Designing a nanobody against RusA

This site asks a binder to satisfy grease and charge at close quarters. On the target, the crossover junction endodeoxyribonuclease RusA from Kushneria konosiri, a tryptophan and several leucines lie among aspartates, lysines and arginines. Covering the nonpolar groups risks stripping water from their charged neighbours, which then need new partners.

The target sequence: MEAPAREGGPMITLSMPYPPSTNRLWRSARTNGKTKVLSSDEAKRFYSHAAVAIAEQGARGRKLAGPIEMTVTLYPRNRAKFDIDNRLKSLLDAFTKSAVWIDDSQVQRITVERAEEIVKEGRCIVTISTIGERS

The starting nanobody (VHH): QVQLVESGGGLVQAGGSLRLSCAASGSSFRIFGMGWYRQAPGKQRDFLAVIFFLGSTDYADSVKGRFTISRDNAKNTAYLQMNSLKVEDTAVYYCAAELFSMSSELYWGQGTQVTVSS

Here is the predicted structure of the unmutated complex.
Amino acid sequence: MEAPAREGGPMITLSMPYPPSTNRLWRSARTNGKTKVLSSDEAKRFYSHAAVAIAEQGARGRKLAGPIEMTVTLYPRNRAKFDIDNRLKSLLDAFTKSAVWIDDSQVQRITVERAEEIVKEGRCIVTISTIGERS
Amino acid sequence: QVQLVESGGGLVQAGGSLRLSCAASGSSFRIFGMGWYRQAPGKQRDFLAVIFFLGSTDYADSVKGRFTISRDNAKNTAYLQMNSLKVEDTAVYYCAAELFSMSSELYWGQGTQVTVSS
């Protein structure tokens, strides 16, 4: 066991609310129906809860600098199929809003997976670390 | 600021194939979605296909089965493989991009002409 081992920069692990889907932009002007609409209420609720979660877990204002890698594990609220791509944007926006990093262009690698476990109301676990800081 | 450069347009016989490329460049950006629209003279710009960062896709019904979108995240480049082309596919094809940002806007390329002859 290498308890003193330090790889890369600091690592932050956050439990986050389940991010909403945001796939409306590309088709919504051409699609008006009863489907696929991220309501402003759902988005507003997510960003509010995310800001609180980030602050309570000590990550607000960290302004991590330099290149970042992150891992996201999504725990869905039911077994319905969903597109995990559509949830990344809201999540990254929330981190930028709370100044966890300076700009989302710092994110150089993202690993995302859907967990098999179902969690009431859903959630996600995010691990963020800086890349290549040894000096 | 993102700049999009399309390539691969041109003249092709009906039934033929073309592959369009869209390379995104610029500093301090990360592209969430890349996709294609087309516009024939006097018509509005029509959605064709989009591919998102992790590879999920969506297609307009009019091209599903004939067109395939793909992307190379390391190169910030999207590709549209167009097979079984028809004369009615003749249009200017525009690449578009959606950033990982709070903006709800698409950024557009200059367009590339595709002409399908009978």
């Amino acid at each position: 066991m290498e308890a003193p081992a330090r790889e890369g920069g600091p690592m932050i692990t956050l439990s986050m609310p389940y991010p909403p889907s945001t796939n409306r932009l590309w088709r919504s002007a051409r699609t008006n129906g009863k489907t696929k609409v991220l309501s402003s209420d759902e988005a507003k609720r997510f960003y509010s809860h995310a800001a609180v979660a980030i602050a309570e877990q000590g990550a607000r204002g960290r302004k991590l600098a330099g290149p970042i890698e992150m891992t996201v594990t999504l725990y869905p609220r039911n077994r319905a199929k969903f597109d995990i791509d559509n949830r990344l944007k809201s999540l990254l926006d929330a981190f930028t809003k709370s100044a966890v990093w300076i700009d989302d262009s710092q994110v150089q690698r993202i690993t995302v997976e859907r967990a098999e476990e179902i969690v009431k109301e859903g959630r996600c676990i995010v691990t963020i670390s800086t890349i290549g800081e040894r000096s | 600021q993102v700049q999009l450069v399309e390539s691969g347009g041109g003249l092709v016989q009906a039934g033929g194939s073309l592959r369009l490329s869209c390379a995104a460049s610029g500093s301090s950006f990360r592209i969430f979605g890349m996709g294609w629209y087309r516009q024939a003279p006097g018509k509005q710009r029509d959605f064709l296909a989009v591919i998102f960062f992790l590879g999920s896709t969506d297609y307009a019904d009019s091209v599903k089965g004939r067109f395939t979108i793909s992307r190379d995240n390391a190169k910030n480049t999207a590709y549209l493989q167009m097979n079984s082309l028809k004369v009615e596919d003749t249009a200017v094809y525009y690449c578009a991009a959606e950033l990982f940002s709070m903006s709800s806007e698409l950024y557009w390329g200059q367009g590339t002409q595709v002409t399908v002859s009978s």

Every structure and outcome here comes from a prediction model, and none has been measured. Numbering runs sequentially along each chain, without an antibody scheme, and residues belong to the binder unless assigned to the target. At the start, CDR2 meets the loop around target D85, CDR3 lies against the helix bearing target K89, and both join the framework around target W26. Each trial modifies the incumbent, the best design so far, and is compared with it.

1. L54F in CDR2 comes with A96V and S101R in CDR3, and predicted affinity falls. In the incumbent, L54 rests against target I84, D85, L88 and V112, A96 against target W26, and the S101 backbone hydrogen-bonds to target K89. Each replacement is larger, so crowding is plausible, but the variant cannot be placed reliably enough to tell.

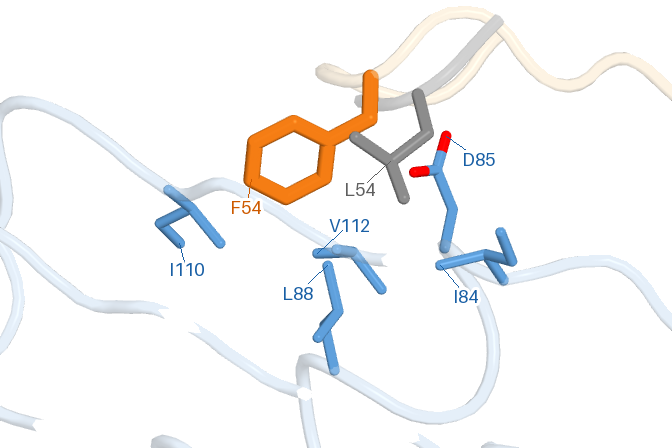
L54F is shown near target I84, L88 and V112, with the old side chain gray, the new one orange and the target's residues blue. Throughout, dashed lines are the polar contacts of just the one model drawn; the description keeps to bonds found in a majority of the models.

2. With F29I in CDR1, Y59F in CDR2 and A96R in CDR3, predicted binding is much weaker. F29 only grazes target S105, and Y59 holds target R27 through its backbone. No dependable complex emerges, but I suspect A96R, which puts a long, charged side chain where a methyl group meets target W26.

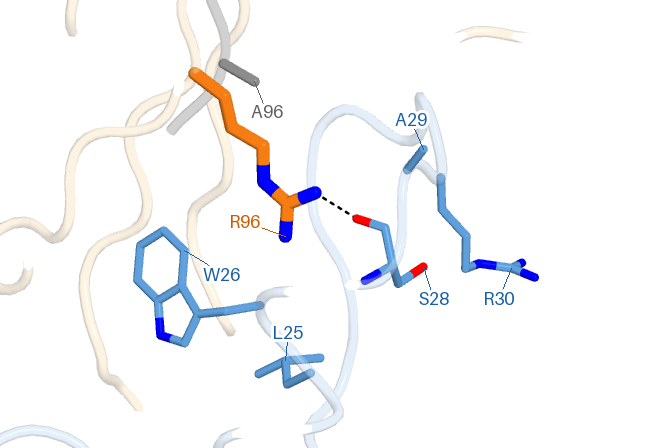
A96R is shown with target L25, W26 and A29.

3. F32A in CDR1 and F52H in CDR2 raise predicted affinity, and both carry forward. Alanine keeps the contact with target K89 and gives up target D85. Histidine leaves target W26, stays against target D85, reaches target N86 and turns simple packing on target N23 into a hydrogen bond. Polar surroundings probably suit this pair better than two phenylalanines, even though E98 loses its salt bridge to target K89.

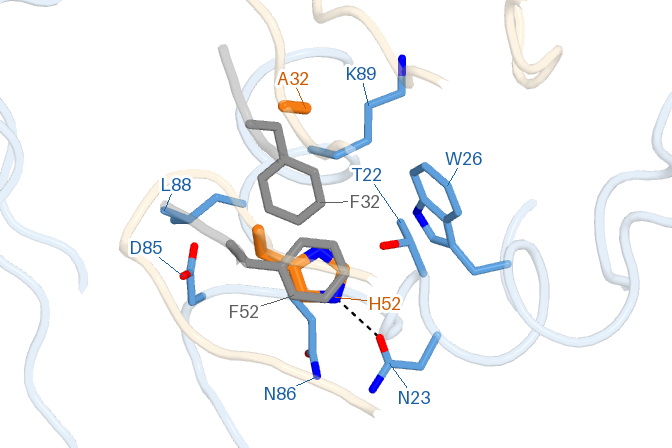
F52H and F32A appear among target N23, W26, D85, N86 and K89.

4. The CDR3 substitutions A97F, S101G and E105I are far inferior by the score. Beforehand, A97 and E105 only brush target W26 and K36 respectively, while the S101 backbone bonds to target D93. These modest contacts do not explain the loss, and the variant has no trustworthy placement.

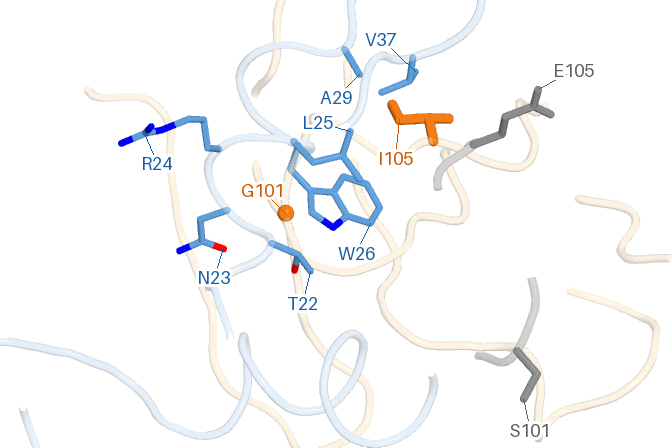
S101G and E105I are overlaid on the earlier design's pose, with target L25, W26 and V37 drawn.

5. Y59S in CDR2 joins S101G and M102V in CDR3; predicted affinity is higher, and this becomes the incumbent. Positions 59 and 101 keep their backbone hydrogen bonds, to target R27 and D93 respectively, and valine, like methionine, hardly reaches target D93. All three side chains shrink, but the contacts offer no clear reason for the gain.

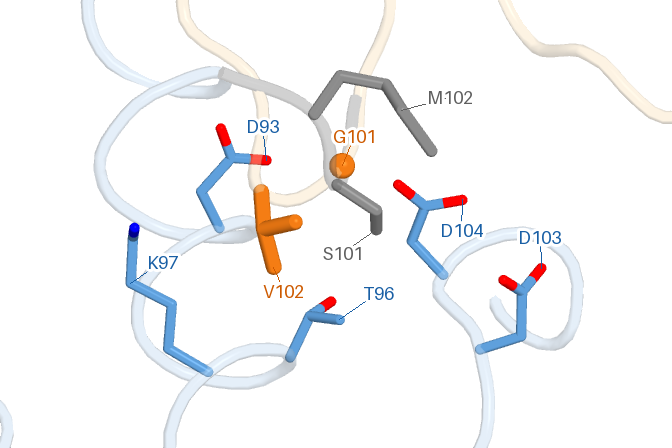
S101G and M102V are shown near target D93, T96 and K97.

6. Predicted binding is weaker with D58S in CDR2 and L99M and G101H in CDR3. Serine trades the salt bridge to target R27 for a hydrogen bond and leaves target N23. The backbone bonds at 99 and 101 persist, and histidine adds a hydrogen bond to target D104. Lost charge pairing may outweigh that addition, especially as framework D46 also loses its salt bridge to target R30.

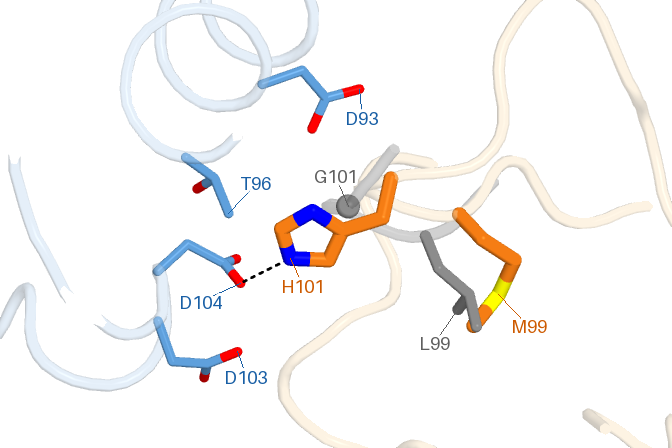
G101H and L99M appear with target D93, T96 and D104.

7. R30K in CDR1 with A97F in CDR3 leaves predicted affinity about the same, so the incumbent stays. Arginine bonds to the backbone of target D104 and V107; lysine keeps the latter bond and leans on target S105. F97 scarcely meets target W26. With A97F tolerated here and S101G in trial 5, E105I becomes the likeliest culprit in trial 4.

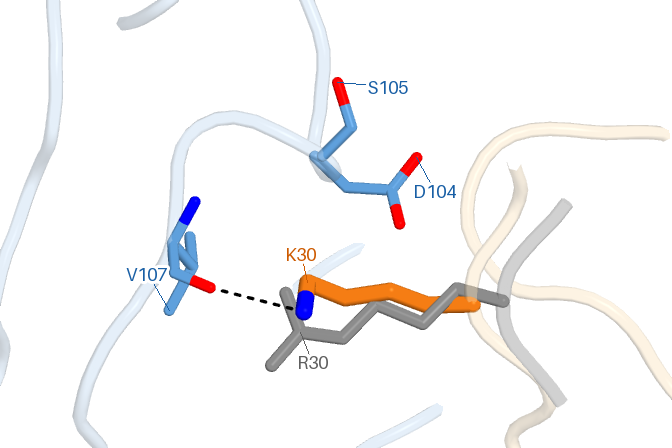
R30K is shown beside target D104, S105 and V107.

8. S56Y in CDR2, with E98Q and F100Y in CDR3, lowers predicted affinity sharply. The serine hydroxyl bonds to target D83 and D85, whereas tyrosine packs there and keeps only the backbone bond. F53 also loses its backbone bond to target D85. Q98 still hydrogen-bonds to target W26, while Y100 loses target L88. Disruption at the aspartate loop seems the largest cost.

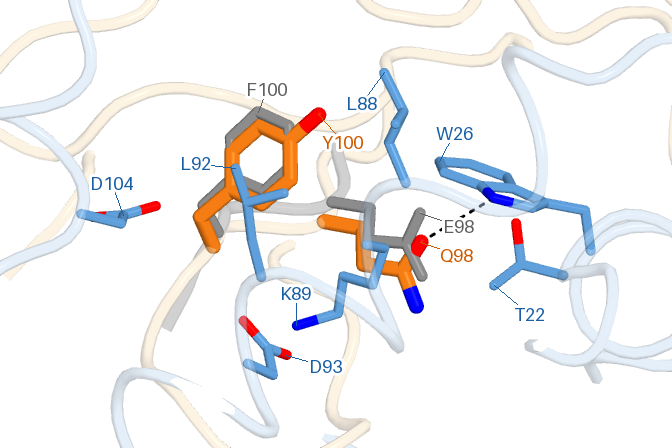
F100Y and E98Q appear with target W26, L88, K89 and L92.

9. Combining L54W and S56N in CDR2 with L99D in CDR3 makes predicted binding much weaker. L54 normally fits against target L88 and V112, S56 bonds to the target's loop aspartates, and the L99 backbone bonds to target K89. Tryptophan may be too bulky, as phenylalanine may be in trial 1, but the new geometry is too uncertain to read.

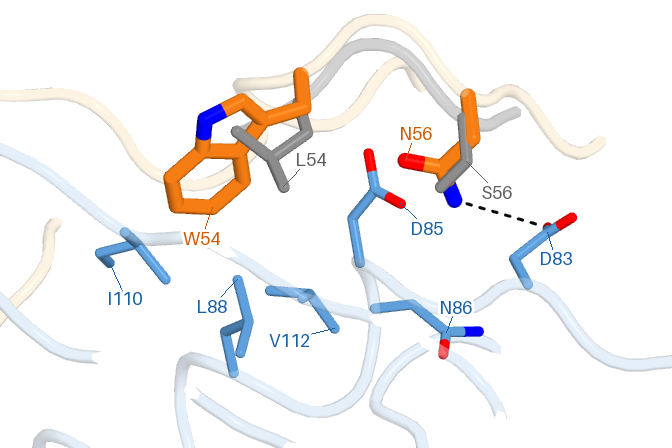
L54W and S56N are shown near target D83, D85, L88 and V112.

10. A97Y, S103R and S104T, all in CDR3, give a design far inferior by the score. All three original residues are peripheral, and Y97 and T104 remain so. R103, however, brings positive charge close to target K36, which suggests repulsion. Over in CDR2, hydrogen bonds from F53 to target D85 and from S56 to target D83 disappear.

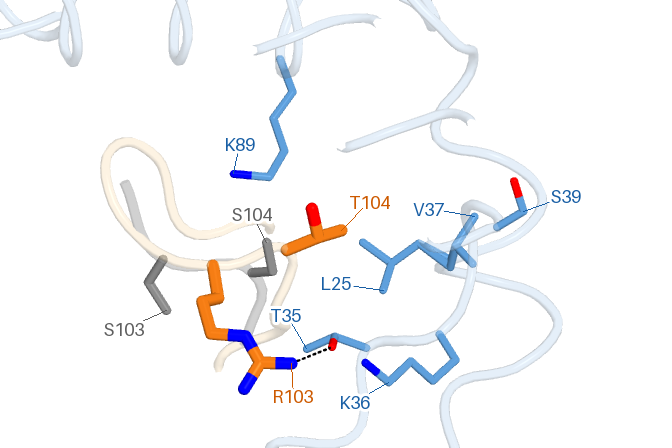
S104T and S103R appear with target T35, K36, V37 and K89.

11. With S56E and S59N in CDR2 and S104A in CDR3, predicted affinity is lower. Glutamate finds hydrogen bonds to the backbone of target I84 and D85, but sets its negative charge beside target D83 and D85, probably a poor exchange for a neutral hydroxyl. N59 preserves the backbone bond to target R27, and A104 picks up target L38.

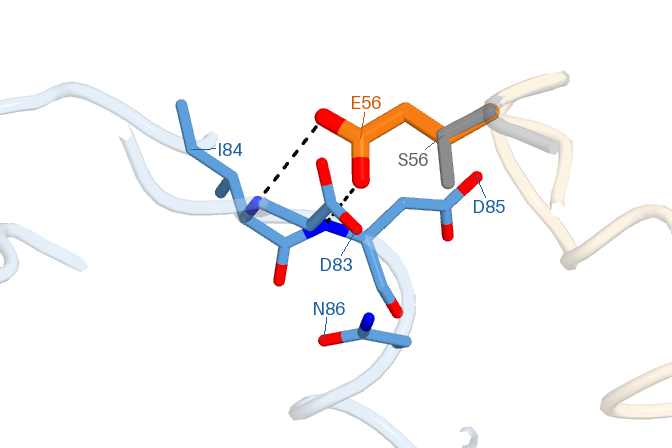
S56E is shown against target D83, I84, D85 and N86.

12. F53W in CDR2 accompanies F100D and L106R in CDR3, and predicted affinity falls steeply. In the incumbent, the F53 backbone bonds to target D85, F100 lies against target L88, K89, L92 and D104, and L106 covers part of target W26. The model settles on no convincing arrangement, plausibly because two hydrophobic packing residues have become charged.

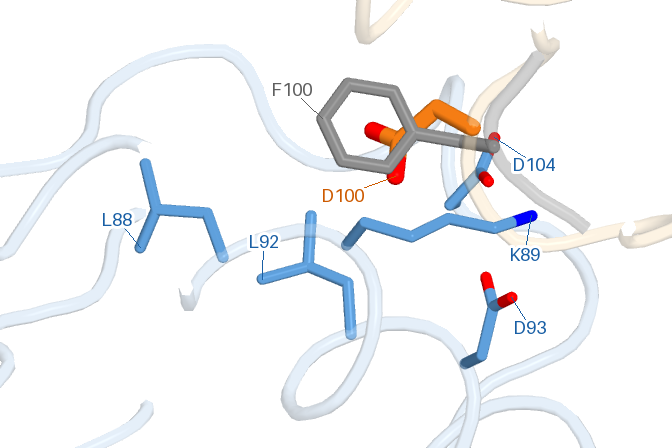
F100D is overlaid on the earlier design's pose, near target L88, K89, L92 and D104.

13. The CDR3 pair L99R and F100Y weakens predicted binding. Position 99 keeps its backbone bond to target K89, but Y100 again loses target L88, and S56 lets go of its hydrogen bond to target D83. A ring hydroxyl may suit this leucine patch poorly, though the arginine could share the blame.

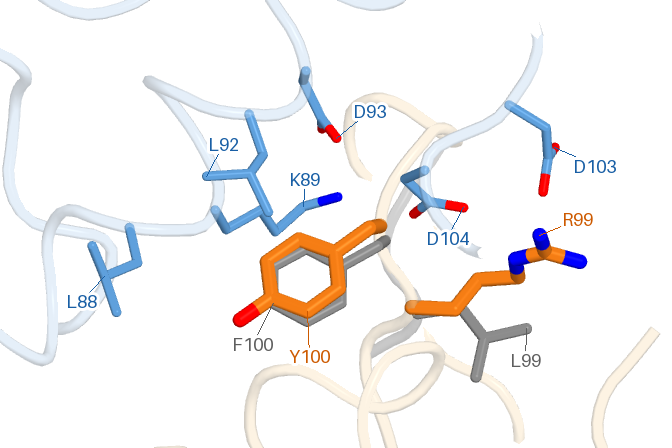
F100Y and L99R appear beside target L88, K89, L92 and D104.

14. E98H, S103E and L106I in CDR3 are together inferior by the score. Histidine still packs against target W26 but lacks glutamate's hydrogen bond to it. Isoleucine moves from target W26 to L25 and loses a backbone bond to target T35, while position 103 stays marginal. A looser fit around the tryptophan may be responsible, along with lost CDR2 bonds to target D83 and D85.

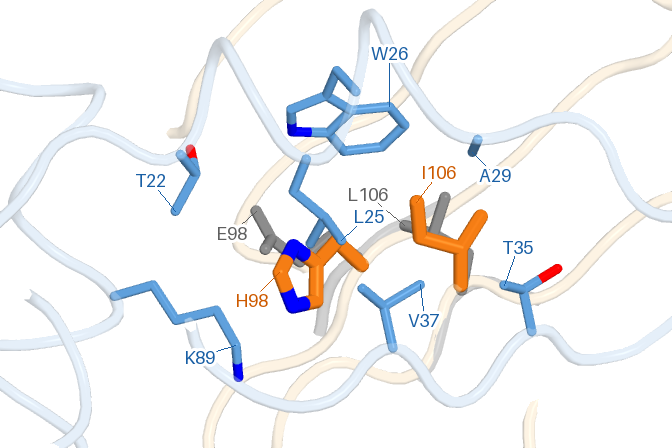
E98H and L106I are shown with target L25, W26, T35 and K89.

15. For S56G in CDR2 with G101T in CDR3, predicted affinity is much lower. Glycine retains the backbone bond to target D85 but has no hydroxyl for the aspartates. Nearby, F53 loses its bond to target D85 and L54 leaves target V112. T101 adds a backbone bond to target K89, apparently too little to offset a loosened CDR2.

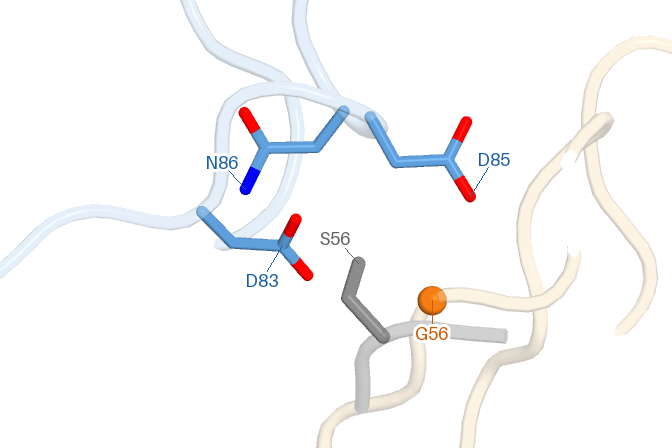
S56G appears beside target D83, D85 and N86.

16. G35F in CDR1, S56H in CDR2 and F100Y in CDR3 make predicted binding far weaker. G35 sits at the fringe of target W26, where a ring may not fit, and the other substitutions alter the partners of target D83 and L88. Without a reliable model of the complex, their effects cannot be separated.

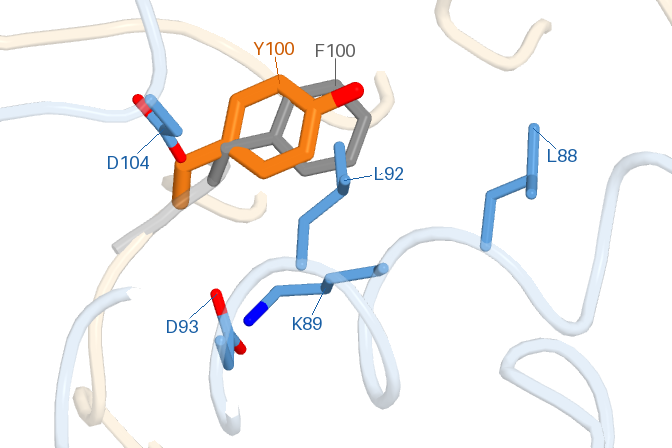
F100Y is shown among target L88, K89, L92 and D104.

17. With H52Y in CDR2 and A97F and E98Q in CDR3, predicted affinity rises, and all three are kept. Tyrosine preserves histidine's hydrogen bond to target N23 and its packing on target D85 and N86, and also reaches target W26. F97 remains marginal, and Q98 touches target W26 and K89 without the former hydrogen bond. Tyrosine's combination of ring and hydroxyl is the likeliest benefit, although no variant isolates it.

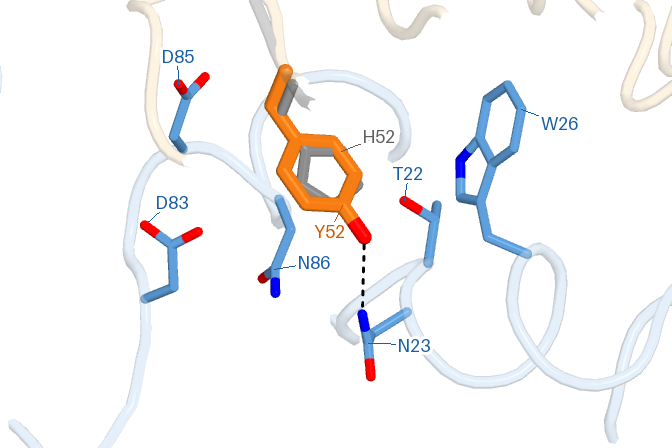
H52Y appears with target N23, W26, D85 and N86.

18. S56N in CDR2 and L106Y in CDR3 lower predicted affinity. The asparagine side chain bonds to target D83 but not to target D85, where serine serves both. Y106 stays on target W26 while exchanging target L25 for V37. The incomplete bonding to the aspartates is a plausible cause, though either substitution could contribute.

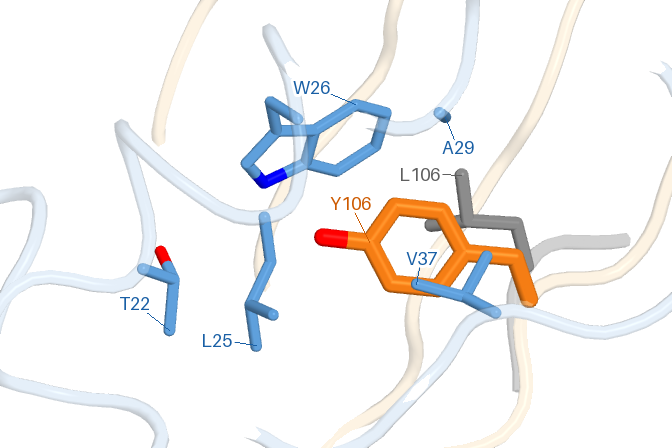
L106Y is shown near target L25, W26 and V37.

The best design overall comes from trial 17 and is far superior to the start by the score. It carries F32A, F52Y, Y59S, A97F, E98Q, S101G and M102V, and its interface is predicted with confidence.

Its sequence: QVQLVESGGGLVQAGGSLRLSCAASGSSFRIAGMGWYRQAPGKQRDFLAVIYFLGSTDSADSVKGRFTISRDNAKNTAYLQMNSLKVEDTAVYYCAFQLFGVSSELYWGQGTQVTVSS

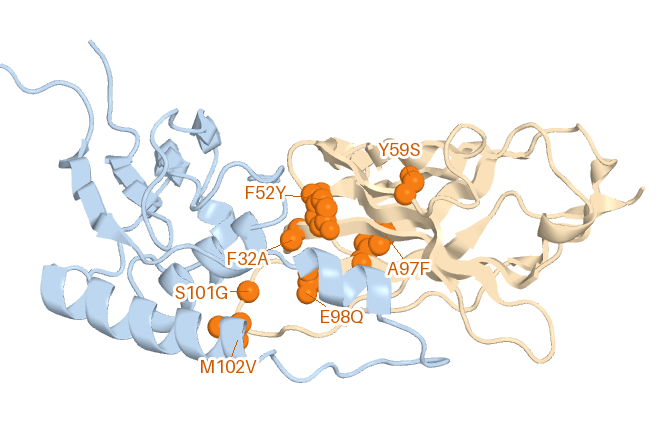
The whole final complex is shown with the target pale blue, the binder pale orange and the side chains that differ from the start as orange spheres.

The predictions favor a binder that surrounds target W26 with largely nonpolar packing while meeting the neighbouring polar groups precisely. Y37, F47, V50, Y52, Q98 and L106 enclose the tryptophan. Position 52 does best with an aromatic ring that can also hydrogen-bond to target N23, and an acid at 58 complements target R27. At the target's D83 and D85 loop, the preferred arrangement is backbone hydrogen bonding from residues 53 to 56 plus the small hydroxyl of S56. Every variant replacing that serine fares worse, although each carries other substitutions too.

Around target L88, the predictions favor leucine at 54 and phenylalanine at 100. Target K89 and D93 take their hydrogen bonds from the CDR3 backbone, and small side chains suffice at 32, 101 and 102. Judging from these combined substitutions, the things to avoid are extra bulk at 54 and 96, a hydroxyl or charge at 100, charge at 106, and like charges beside the target's loop aspartates or its K36.